# Fitting a nanobody to a pyridoxamine 5'-phosphate oxidase family protein

A phenylalanine in a loop supplies the only aromatic ring at this binding site, among glutamates, prolines and small hydrophobic side chains. The target is a pyridoxamine 5'-phosphate oxidase family protein from Acidimicrobiales, possibly a single domain of it, and the binder is a nanobody. Every structure and effect on binding described here comes from computation, not experiment.

Target sequence: MWIDQRGSEVLPRGESLRLLAAAAKEGAVGRLAVSTPGAPVLHPVNFAFEEGVVVVRIGVGSMARHVPGNLVAFEVDGIESEPGRAGGVAWSVLVRGLATSLDTVGAATSEFASSPLPMVPEPGEHVVAIRPDVVTGRRFAVGTSVLTGDRGE

Starting nanobody: QVQLVESGGGLVQAGGSLRLSCAASGSISILYMMGWYRQAPGKERELVAAIRSGGRTKYADSVKGRFTISRDNAKNTVYLQMNSLKPEDTAVYYCNFRQIILGTENAEEVEYWGKGTPVTVSS

Predicted starting complex, target first:
Amino acid sequence: MWIDQRGSEVLPRGESLRLLAAAAKEGAVGRLAVSTPGAPVLHPVNFAFEEGVVVVRIGVGSMARHVPGNLVAFEVDGIESEPGRAGGVAWSVLVRGLATSLDTVGAATSEFASSPLPMVPEPGEHVVAIRPDVVTGRRFAVGTSVLTGDRGE
Amino acid sequence: QVQLVESGGGLVQAGGSLRLSCAASGSISILYMMGWYRQAPGKERELVAAIRSGGRTKYADSVKGRFTISRDNAKNTVYLQMNSLKPEDTAVYYCNFRQIILGTENAEEVEYWGKGTPVTVSS
Repeated sequence: MWIDQRGSEVLPRGESLRLLAAAAKEGAVGRLAVSTPGAPVLHPVNFAFEEGVVVVRIGVGSMARHVPGNLVAFEVDGIESEPGRAGGVAWSVLVRGLATSLDTVGAATSEFASSPLPMVPEPGEHVVAIRPDVVTGRRFAVGTSVLTGDRGE
Repeated sequence: QVQLVESGGGLVQAGGSLRLSCAASGSISILYMMGWYRQAPGKERELVAAIRSGGRTKYADSVKGRFTISRDNAKNTVYLQMNSLKPEDTAVYYCNFRQIILGTENAEEVEYWGKGTPVTVSS
């Protein structure tokens, strides 16, 4: 375990993937980012992670044009409550990896989809898989030094 | 390329039990599904049970509560525990392995079948 000067914990890969898997199971929203010629694009996405791979549906537009076949970043975060701590403990997981289109494997994709997120695309949508080639996980205290009274958040 | 090695099977009295195993070797993707189909004489091949790389299972209605599919932690071998066997379970049981291979831009689905393991349940 590695801790910086502010008490932020750098998480091992295994723990980071466990947080990612739990977030997927609870239906958390992630963010998918890709570089484009003009600017980076970032979009909130629903995702699955039960097979060691991040699976997302992306709609028409700039994501569909720039995500398949390219390196992308995927991030998810959350807050854990702790007894006796007003702000709780936040965590974040960043995955960087190559995005591969699953469009050519159609019906078989639904058998790898995690419940409750169906991975069968709507017309015009694409399903992509992102292997967690580089995983960066962090855990840190949220706002405990700046909280006042009974506000809590 | 994946190779499948099946074992188990044979003749058993109604009400008895058998355990099938199927070991996969070769180039195995992290996205796969593995399990058994069965085919009785004169009938179509039907799914019996399957388990995905993430551990989720799927069963035919006719075997729920009697059959259990499991996987060892190495993800290369699956087992089908067949309890309370009935004459209607008599069939050739085929190991099936499907995987999705992630390429650079596109994925490829590949399917493999075992040679089949006869199971006979006598009345």

Numbering is sequential along each chain, with no antibody scheme applied. Target residues are labelled as such, and all others belong to the binder. Each variant is built from, and compared with, the best design so far, called the incumbent.

## Variant 1

The changes are isoleucine 30 to methionine, arginine 52 to isoleucine, serine 53 to aspartate and alanine 107 to valine. Ile30 touches target Val53, and Ala107 pairs its backbone with target Ser101. Arg52 forms a salt bridge with target Glu50 and contacts target Phe112, while Ser53 hydrogen-bonds to target Glu51.

With the starting design as the baseline, these changes sharply lower predicted affinity. No reliable pose emerges, so new contacts cannot be assigned. An aspartate beside target Glu51 may be repelled, although any of the four could contribute.

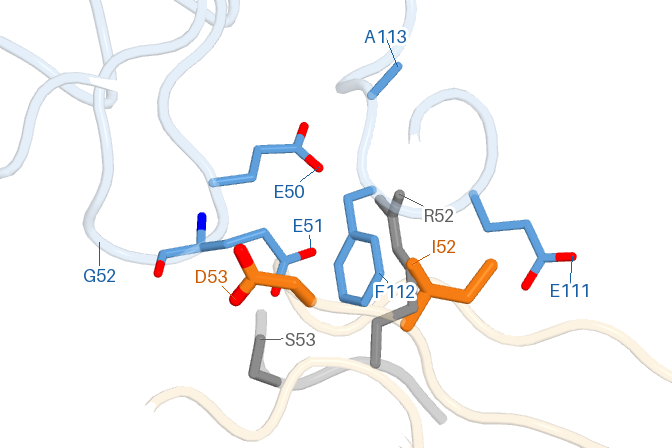
Arginine 52 to isoleucine and serine 53 to aspartate, overlaid on the earlier pose near target Glu50, Glu51 and Phe112, with old side chains gray, new ones orange and target residues blue. The close-ups each come from a single predicted structure, whose polar contacts are dashed; only those that persist from model to model count as bonds in the text.

## Variant 2

Arginine 52 to serine shortens the partner of target Glu50 and Phe112. Leucine 102 to tryptophan enlarges a CDR3 residue nestled against target Val53, Thr100, Ala129 and Arg131.

Given both changes, predicted binding drops steeply, and the binder's placement is uncertain. Serine may be too short to reach the phenylalanine, or the indole too large for the leucine's space.

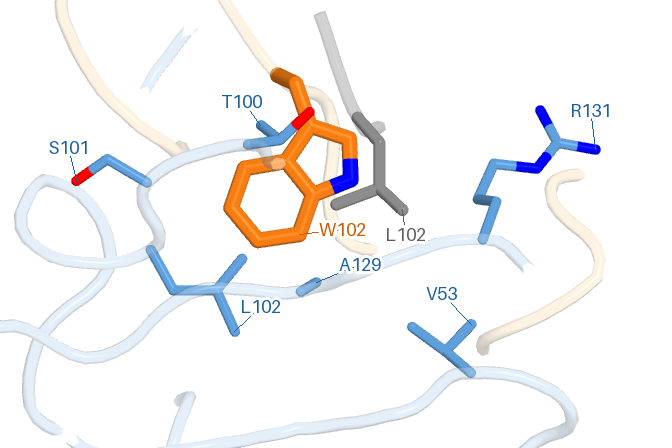
Leucine 102 to tryptophan, overlaid on the earlier pose among target Val53, Thr100, Ala129 and Arg131.

## Variant 3

This variant combines isoleucine 30 to lysine, glycine 54 to serine, isoleucine 100 to leucine and asparagine 106 to aspartate. Ile30 and Ile100 rest against target Val53 and Phe112, respectively. The Gly54 backbone hydrogen-bonds to target Glu51, and Asn106 grazes target Thr100, Ser101 and Thr104.

When these changes are applied, the interaction should weaken greatly. There is no dependable model of the complex. Lysine may suit a hydrophobic contact poorly, and serine may restrict a backbone that glycine leaves flexible.

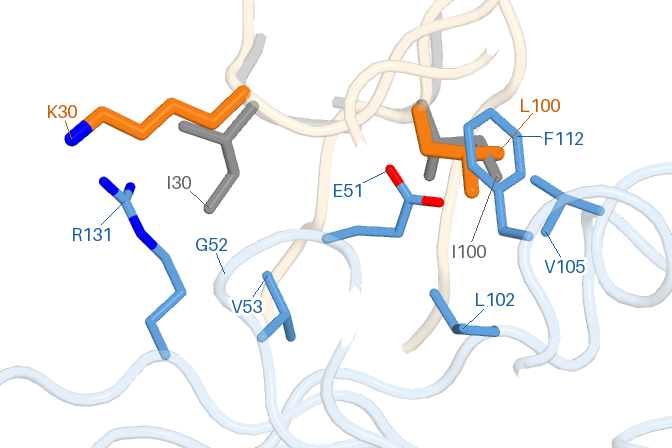
Isoleucine 30 to lysine and isoleucine 100 to leucine, overlaid on the earlier pose near target Val53 and Phe112.

## Variant 4

Serine 53 to glutamine lengthens the hydrogen-bond partner of target Glu51. Alanine 107 to threonine alters a residue that touches target Leu102 and bonds through its backbone to target Ser101 and Thr104.

The variant is classed as strongly affinity-reducing in the prediction, with no clear binding mode. Like valine in variant 1, threonine branches close to the backbone and may crowd the pairing, but both come with a change at position 53.

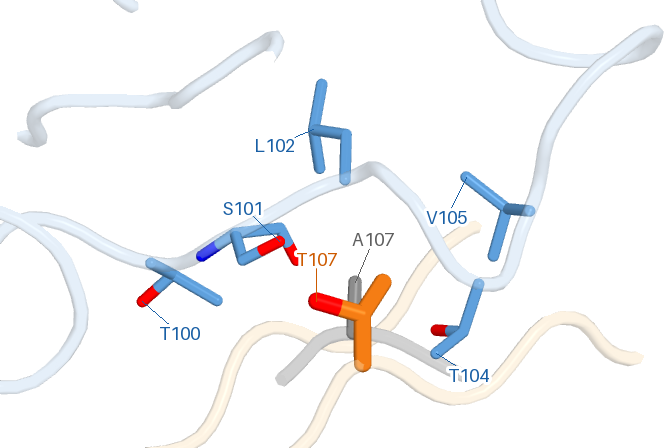
Alanine 107 to threonine, overlaid on the earlier pose beside target Ser101, Leu102 and Thr104.

## Variant 5

The changes are arginine 52 to histidine, glycine 103 to threonine, glutamate 105 to lysine and asparagine 106 to tyrosine. Arg52 engages target Glu50 and Phe112, and the Gly103 backbone bonds to target Thr100. Glu105 lies against target Pro68 and Gly69 and pairs its backbone with target Ser101, which Asn106 only brushes.

In the presence of these changes, modelled binding appears enhanced. All four are carried forward in the new incumbent.

The pose shifts. His52 contacts target Glu51 and Phe112 without the old salt bridge, which is therefore dispensable in this combination. Lys105 keeps the glutamate's contacts, Thr103 touches the target only lightly, and Tyr106 settles against target Ser101 and Thr104. Elsewhere, Met33 reaches target Phe112, and Arg56 bonds to the target backbone at Phe112 and Ala113. Broader packing may explain the gain, though no single change can be credited.

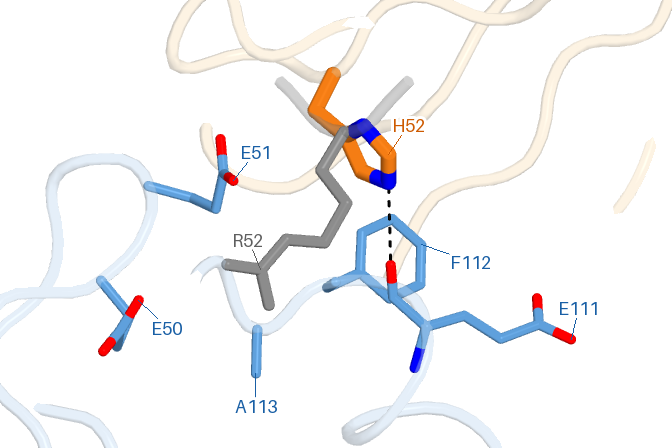
Arginine 52 to histidine beside target Glu50, Glu51 and Phe112.

## Variant 6

Leucine 102 to valine trims the side chain lying against target Thr100, Ala129 and Arg131. Lysine 105 to histidine places a ring at the contact with target Pro68 and Gly69.

Relative to the incumbent, the pair is likely to be very detrimental to binding, and the pose is unresolved. Valine may underfill the leucine's space, while histidine may fit less readily than a flexible chain.

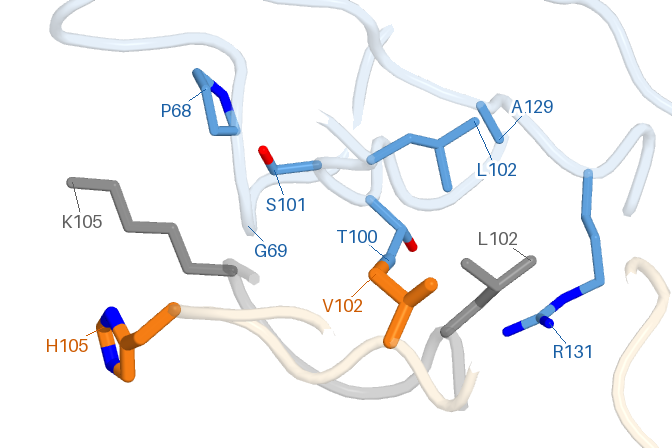
Leucine 102 to valine and lysine 105 to histidine, with target Pro68, Gly69, Thr100, Ala129 and Arg131.

## Variant 7

Leucine 31 to tryptophan enlarges a CDR1 residue touching target Glu51 and Val53. Arginine 56 to asparagine replaces a residue that forms a salt bridge with target Glu51 and hydrogen bonds to the target backbone at Phe112 and Ala113.

Against the incumbent, these changes raise predicted affinity, and both are kept.

The binder moves again. Trp31 retains the leucine's contacts, hydrogen-bonds to the backbone of target Glu50, and extends to target Val55, Leu102, Leu117, Pro118 and Ala129. Asn56 has no steady partner. Ile100 leaves target Phe112, while Met33 and His52 reach target Pro116. The indole, filling a broad hydrophobic recess, is the likelier source of the gain, although it is not tested alone.

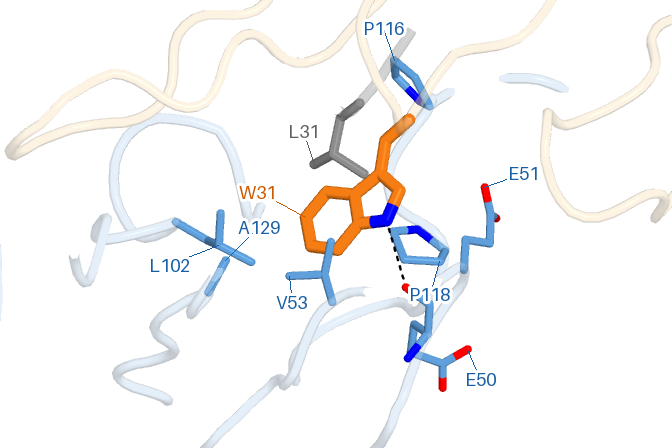
Leucine 31 to tryptophan among target Glu50, Val53, Leu102, Pro118 and Ala129.

## Variant 8

The changes are threonine 104 to glutamine and glutamate 109 to valine. Thr104 skims target Gly69 and the target strand from Leu98 to Thr100, while Glu109 leans on target Pro116.

With this pair, predicted binding falls, and the incumbent stands.

Gln104 makes a backbone hydrogen bond to target Thr100, and Val109 meets target Val105. His52 and Arg98 gain contacts with target Glu51 and Phe112, respectively, but Trp31 loses target Pro118 and Met33 loses target Pro116. Looser packing against these prolines may outweigh the additions.

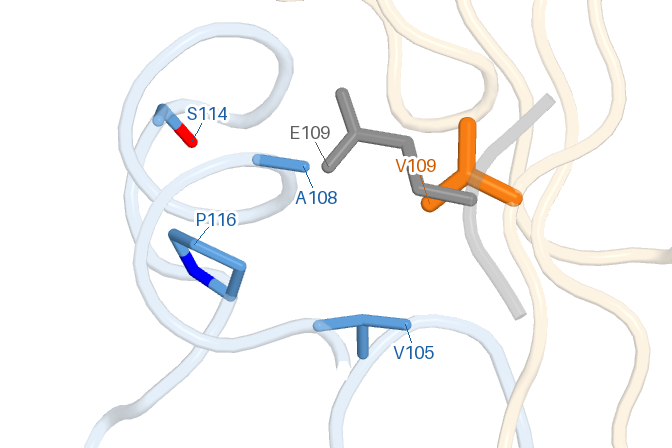
Glutamate 109 to valine near target Val105, Ala108 and Pro116.

## Variant 9

Arginine 98 to leucine replaces a residue that now bonds to the backbone of target Ser114 and touches target Pro116. Alanine 107 to serine adds a hydroxyl beside target Leu102 and Val105, where the binder's backbone pairs with target Ser101.

Once both are applied, the association should weaken markedly. The model finds no trustworthy arrangement. Leucine cannot supply arginine's side-chain hydrogen bond, and serine may be poorly suited to its hydrophobic neighbours.

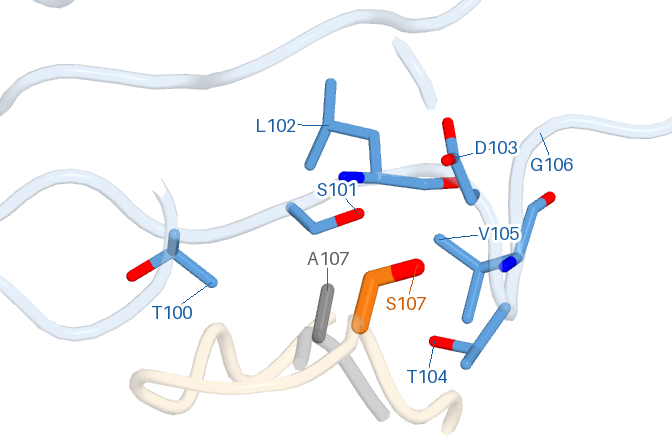
Alanine 107 to serine, overlaid on the earlier pose near target Ser101, Leu102 and Val105.

## Variant 10

Glutamate 109 to valine returns, this time with valine 110 to tyrosine. Glu109 touches target Pro116, whereas Val110 has no consistent contact with the target.

The prediction classes this variant as affinity-enhancing, and it becomes the incumbent with both changes.

Val109 lies against target Val105 and Ala108, a helical surface that plausibly suits a small hydrophobic group. Tyr110 makes no steady contact, and Met33 and Lys58 lose touch with target Ala113. Since Val109 also occurs in variant 8, the opposite outcomes depend on the accompanying change. Gln104 may be harmful, or Tyr110 may help indirectly in a way the contacts do not reveal.

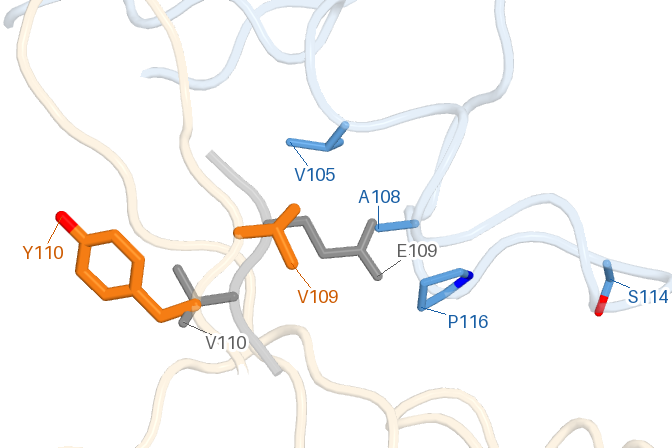
Glutamate 109 to valine and valine 110 to tyrosine, with target Val105, Ala108 and Pro116.

## Variant 11

Lysine 105 to glutamine removes the charge beside target Pro68 and Gly69. Valine 109 to methionine lengthens the side chain facing target Val105 and Ala108.

With these changes present, computed binding appears greatly diminished, and no pose is convincing. Position 105 has held both glutamate and lysine with the same contacts, so a specific charge requirement is doubtful. Methionine may fit poorly against the helix, but the cause remains open.

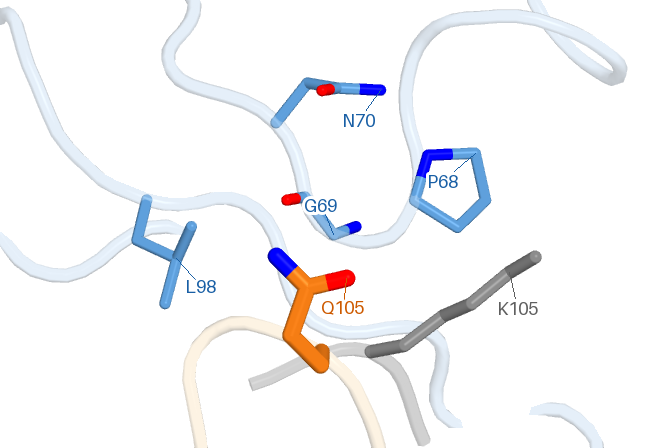
Lysine 105 to glutamine, overlaid on the earlier pose beside target Pro68 and Gly69.

## Variant 12

The changes are serine 53 to tyrosine, asparagine 56 to serine, arginine 98 to tyrosine and leucine 102 to phenylalanine. In the incumbent, Ser53 grazes target Pro116, and Asn56 hydrogen-bonds to target Ser114 and the backbone of target Ala113. Arg98 forms a salt bridge with target Glu111 and bonds to the backbone of target Ala108. Leu102 still contacts target Thr100, Ala129 and Arg131.

This set is expected to be highly detrimental to binding, and it yields no credible pose. The salt bridge cannot survive, and the added rings may crowd the interface.

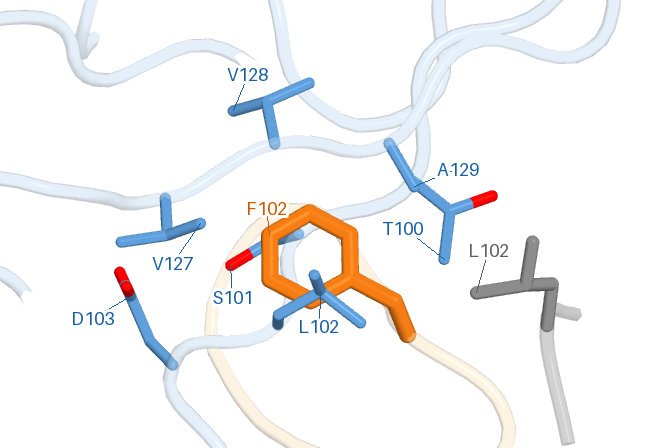
Leucine 102 to phenylalanine, overlaid on the earlier pose near target Thr100, Leu102 and Ala129.

## Variant 13

Isoleucine 30 to asparagine puts a polar group against target Glu51 and Val53. Alanine 50 to tryptophan enlarges a residue in direct contact with target Phe112.

Compared with the incumbent, the changes lower predicted affinity substantially, leaving the binding geometry undetermined. If even a methyl group reaches the phenylalanine, there is probably little room for an indole. Weaker hydrophobic contact at position 30 could also contribute.

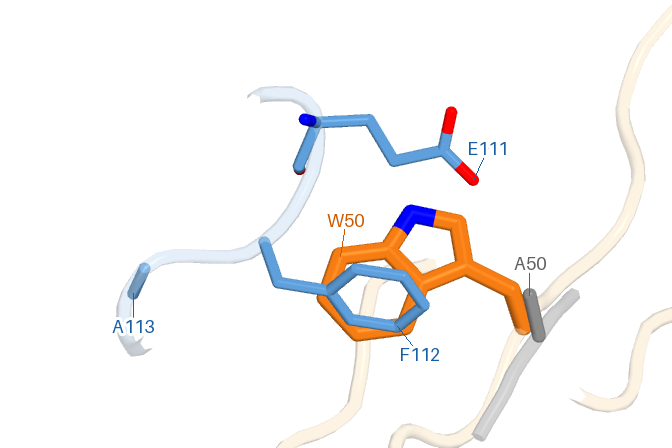
Alanine 50 to tryptophan, overlaid on the earlier pose beside target Glu111, Phe112 and Ala113.

## Variant 14

Arginine 98 to asparagine shortens and neutralizes the partner of target Glu111. Threonine 104 to arginine alters a residue that touches target Leu98 and bonds through its backbone to target Thr100.

Given the two changes, modelled binding drops sharply, with no well-defined complex. Asparagine probably cannot match arginine's reach, and a long side chain at position 104 may disturb CDR3, as is also possible in variant 8.

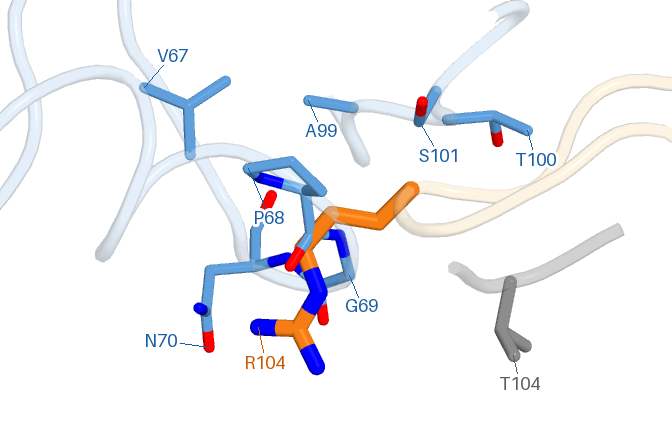
Threonine 104 to arginine, overlaid on the earlier pose near target Pro68, Gly69 and Thr100.

## Variant 15

This variant combines tryptophan 31 to valine, threonine 104 to phenylalanine, lysine 105 to leucine and valine 109 to isoleucine. Trp31 fills the hydrophobic recess and hydrogen-bonds to target Glu50. Thr104 touches target Leu98, Lys105 meets target Pro68 and Gly69, and Val109 faces target Val105 and Ala108.

When all four are applied, binding should weaken severely. The binder cannot be positioned with confidence. Valine would leave much of the recess empty, although the CDR3 changes may share responsibility.

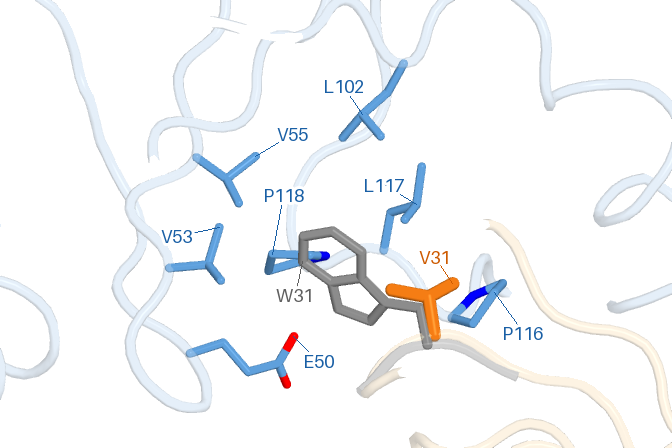
Tryptophan 31 to valine, overlaid on the earlier pose among target Glu50, Val53, Val55, Leu117 and Pro118.

## Variant 16

Tryptophan 31 to phenylalanine keeps an aromatic ring in the recess beside target Glu50. Isoleucine 100 to glutamine makes the contact with target Val105 polar.

The computed classification is strongly affinity-reducing, and the pose is doubtful. Phenylalanine is smaller than tryptophan and lacks its hydrogen-bond donor, while glutamine is a poor match for a valine. Either could account for the loss.

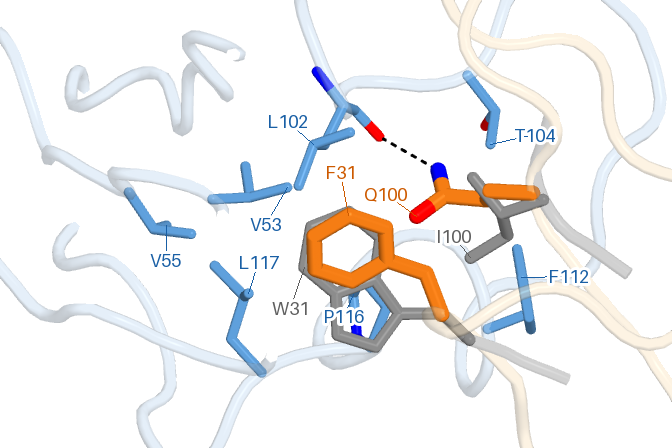
Tryptophan 31 to phenylalanine and isoleucine 100 to glutamine, with target Val53, Val55, Leu102 and Leu117.

## Variant 17

The changes are serine 53 to asparagine and asparagine 56 to aspartate. Ser53 lightly contacts target Pro116, and Asn56 bonds to target Ser114 and the backbone of target Ala113.

In their presence, predicted binding appears much diminished, and no dependable pose is found. Aspartate keeps asparagine's shape but cannot donate a side-chain hydrogen bond to a backbone carbonyl. Alternatively, position 53 may lack room for a larger residue.

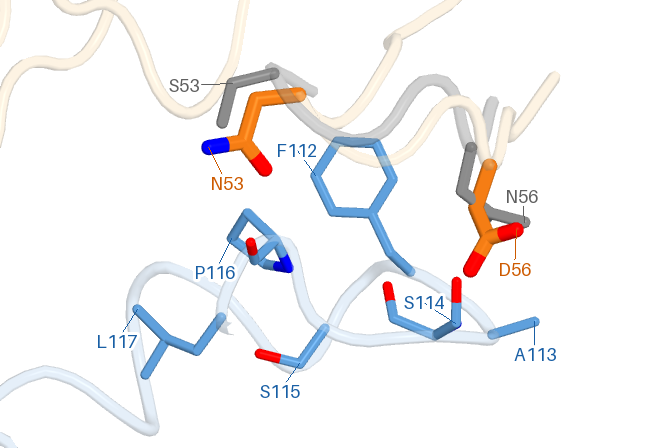
Serine 53 to asparagine and asparagine 56 to aspartate, overlaid on the earlier pose near target Ala113, Ser114 and Pro116.

## The resulting design

Variant 10 is the best design overall. It carries Trp31, His52, Asn56, Thr103, Lys105, Tyr106, Val109 and Tyr110, accumulated through variants 5, 7 and 10. Its predicted binding is far better than that of the starting design, although confidence in the modelled interface is only moderate.

Final nanobody: QVQLVESGGGLVQAGGSLRLSCAASGSISIWYMMGWYRQAPGKERELVAAIHSGGNTKYADSVKGRFTISRDNAKNTVYLQMNSLKPEDTAVYYCNFRQIILTTKYAEVYEYWGKGTPVTVSS

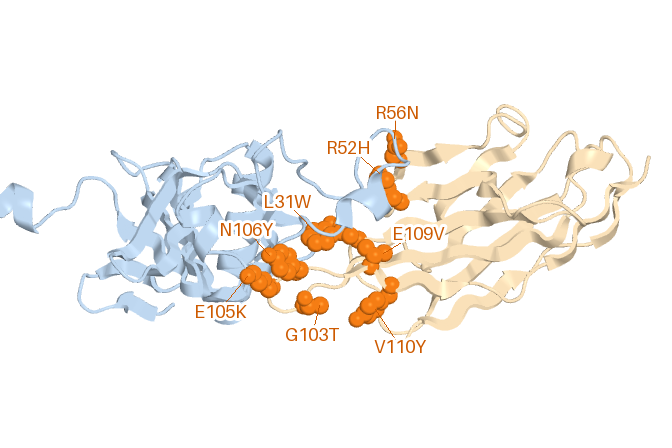
The whole final complex, with the target pale blue, the binder pale orange and side chains that differ from the start as orange spheres.

## What the target wants from a binder

Because every variant combines changes, preferences at individual positions remain inferences. The predictions favor a large aromatic anchor with a hydrogen-bond donor, Trp31, in the recess lined by target Val53, Val55, Leu102, Leu117, Pro118 and Ala129. Hydrophobic Ile30 covers target Val53 alongside it.

Around target Phe112, they favor packing from Met33, a small Ala50, His52 and Lys58. His52 and Asn56 supply hydrogen bonds to the adjoining loop, and the long, positive Arg98 pairs with target Glu111.

In CDR3, they favor backbone bonding from positions 103 to 107 to target Thr100, Ser101 and Thr104, with a compact Thr104, a flexible Lys105, an aromatic Tyr106 and a small Ala107. Medium-sized aliphatic residues complete the interface, with Leu102 against target Ala129, and Ile100 and Val109 against target Val105.

The predictions argue against shrinking Trp31, replacing Arg98 or Leu102, enlarging positions 50, 53, 104 or 107, making positions 30 or 100 polar, and placing aspartate at 53 or 56.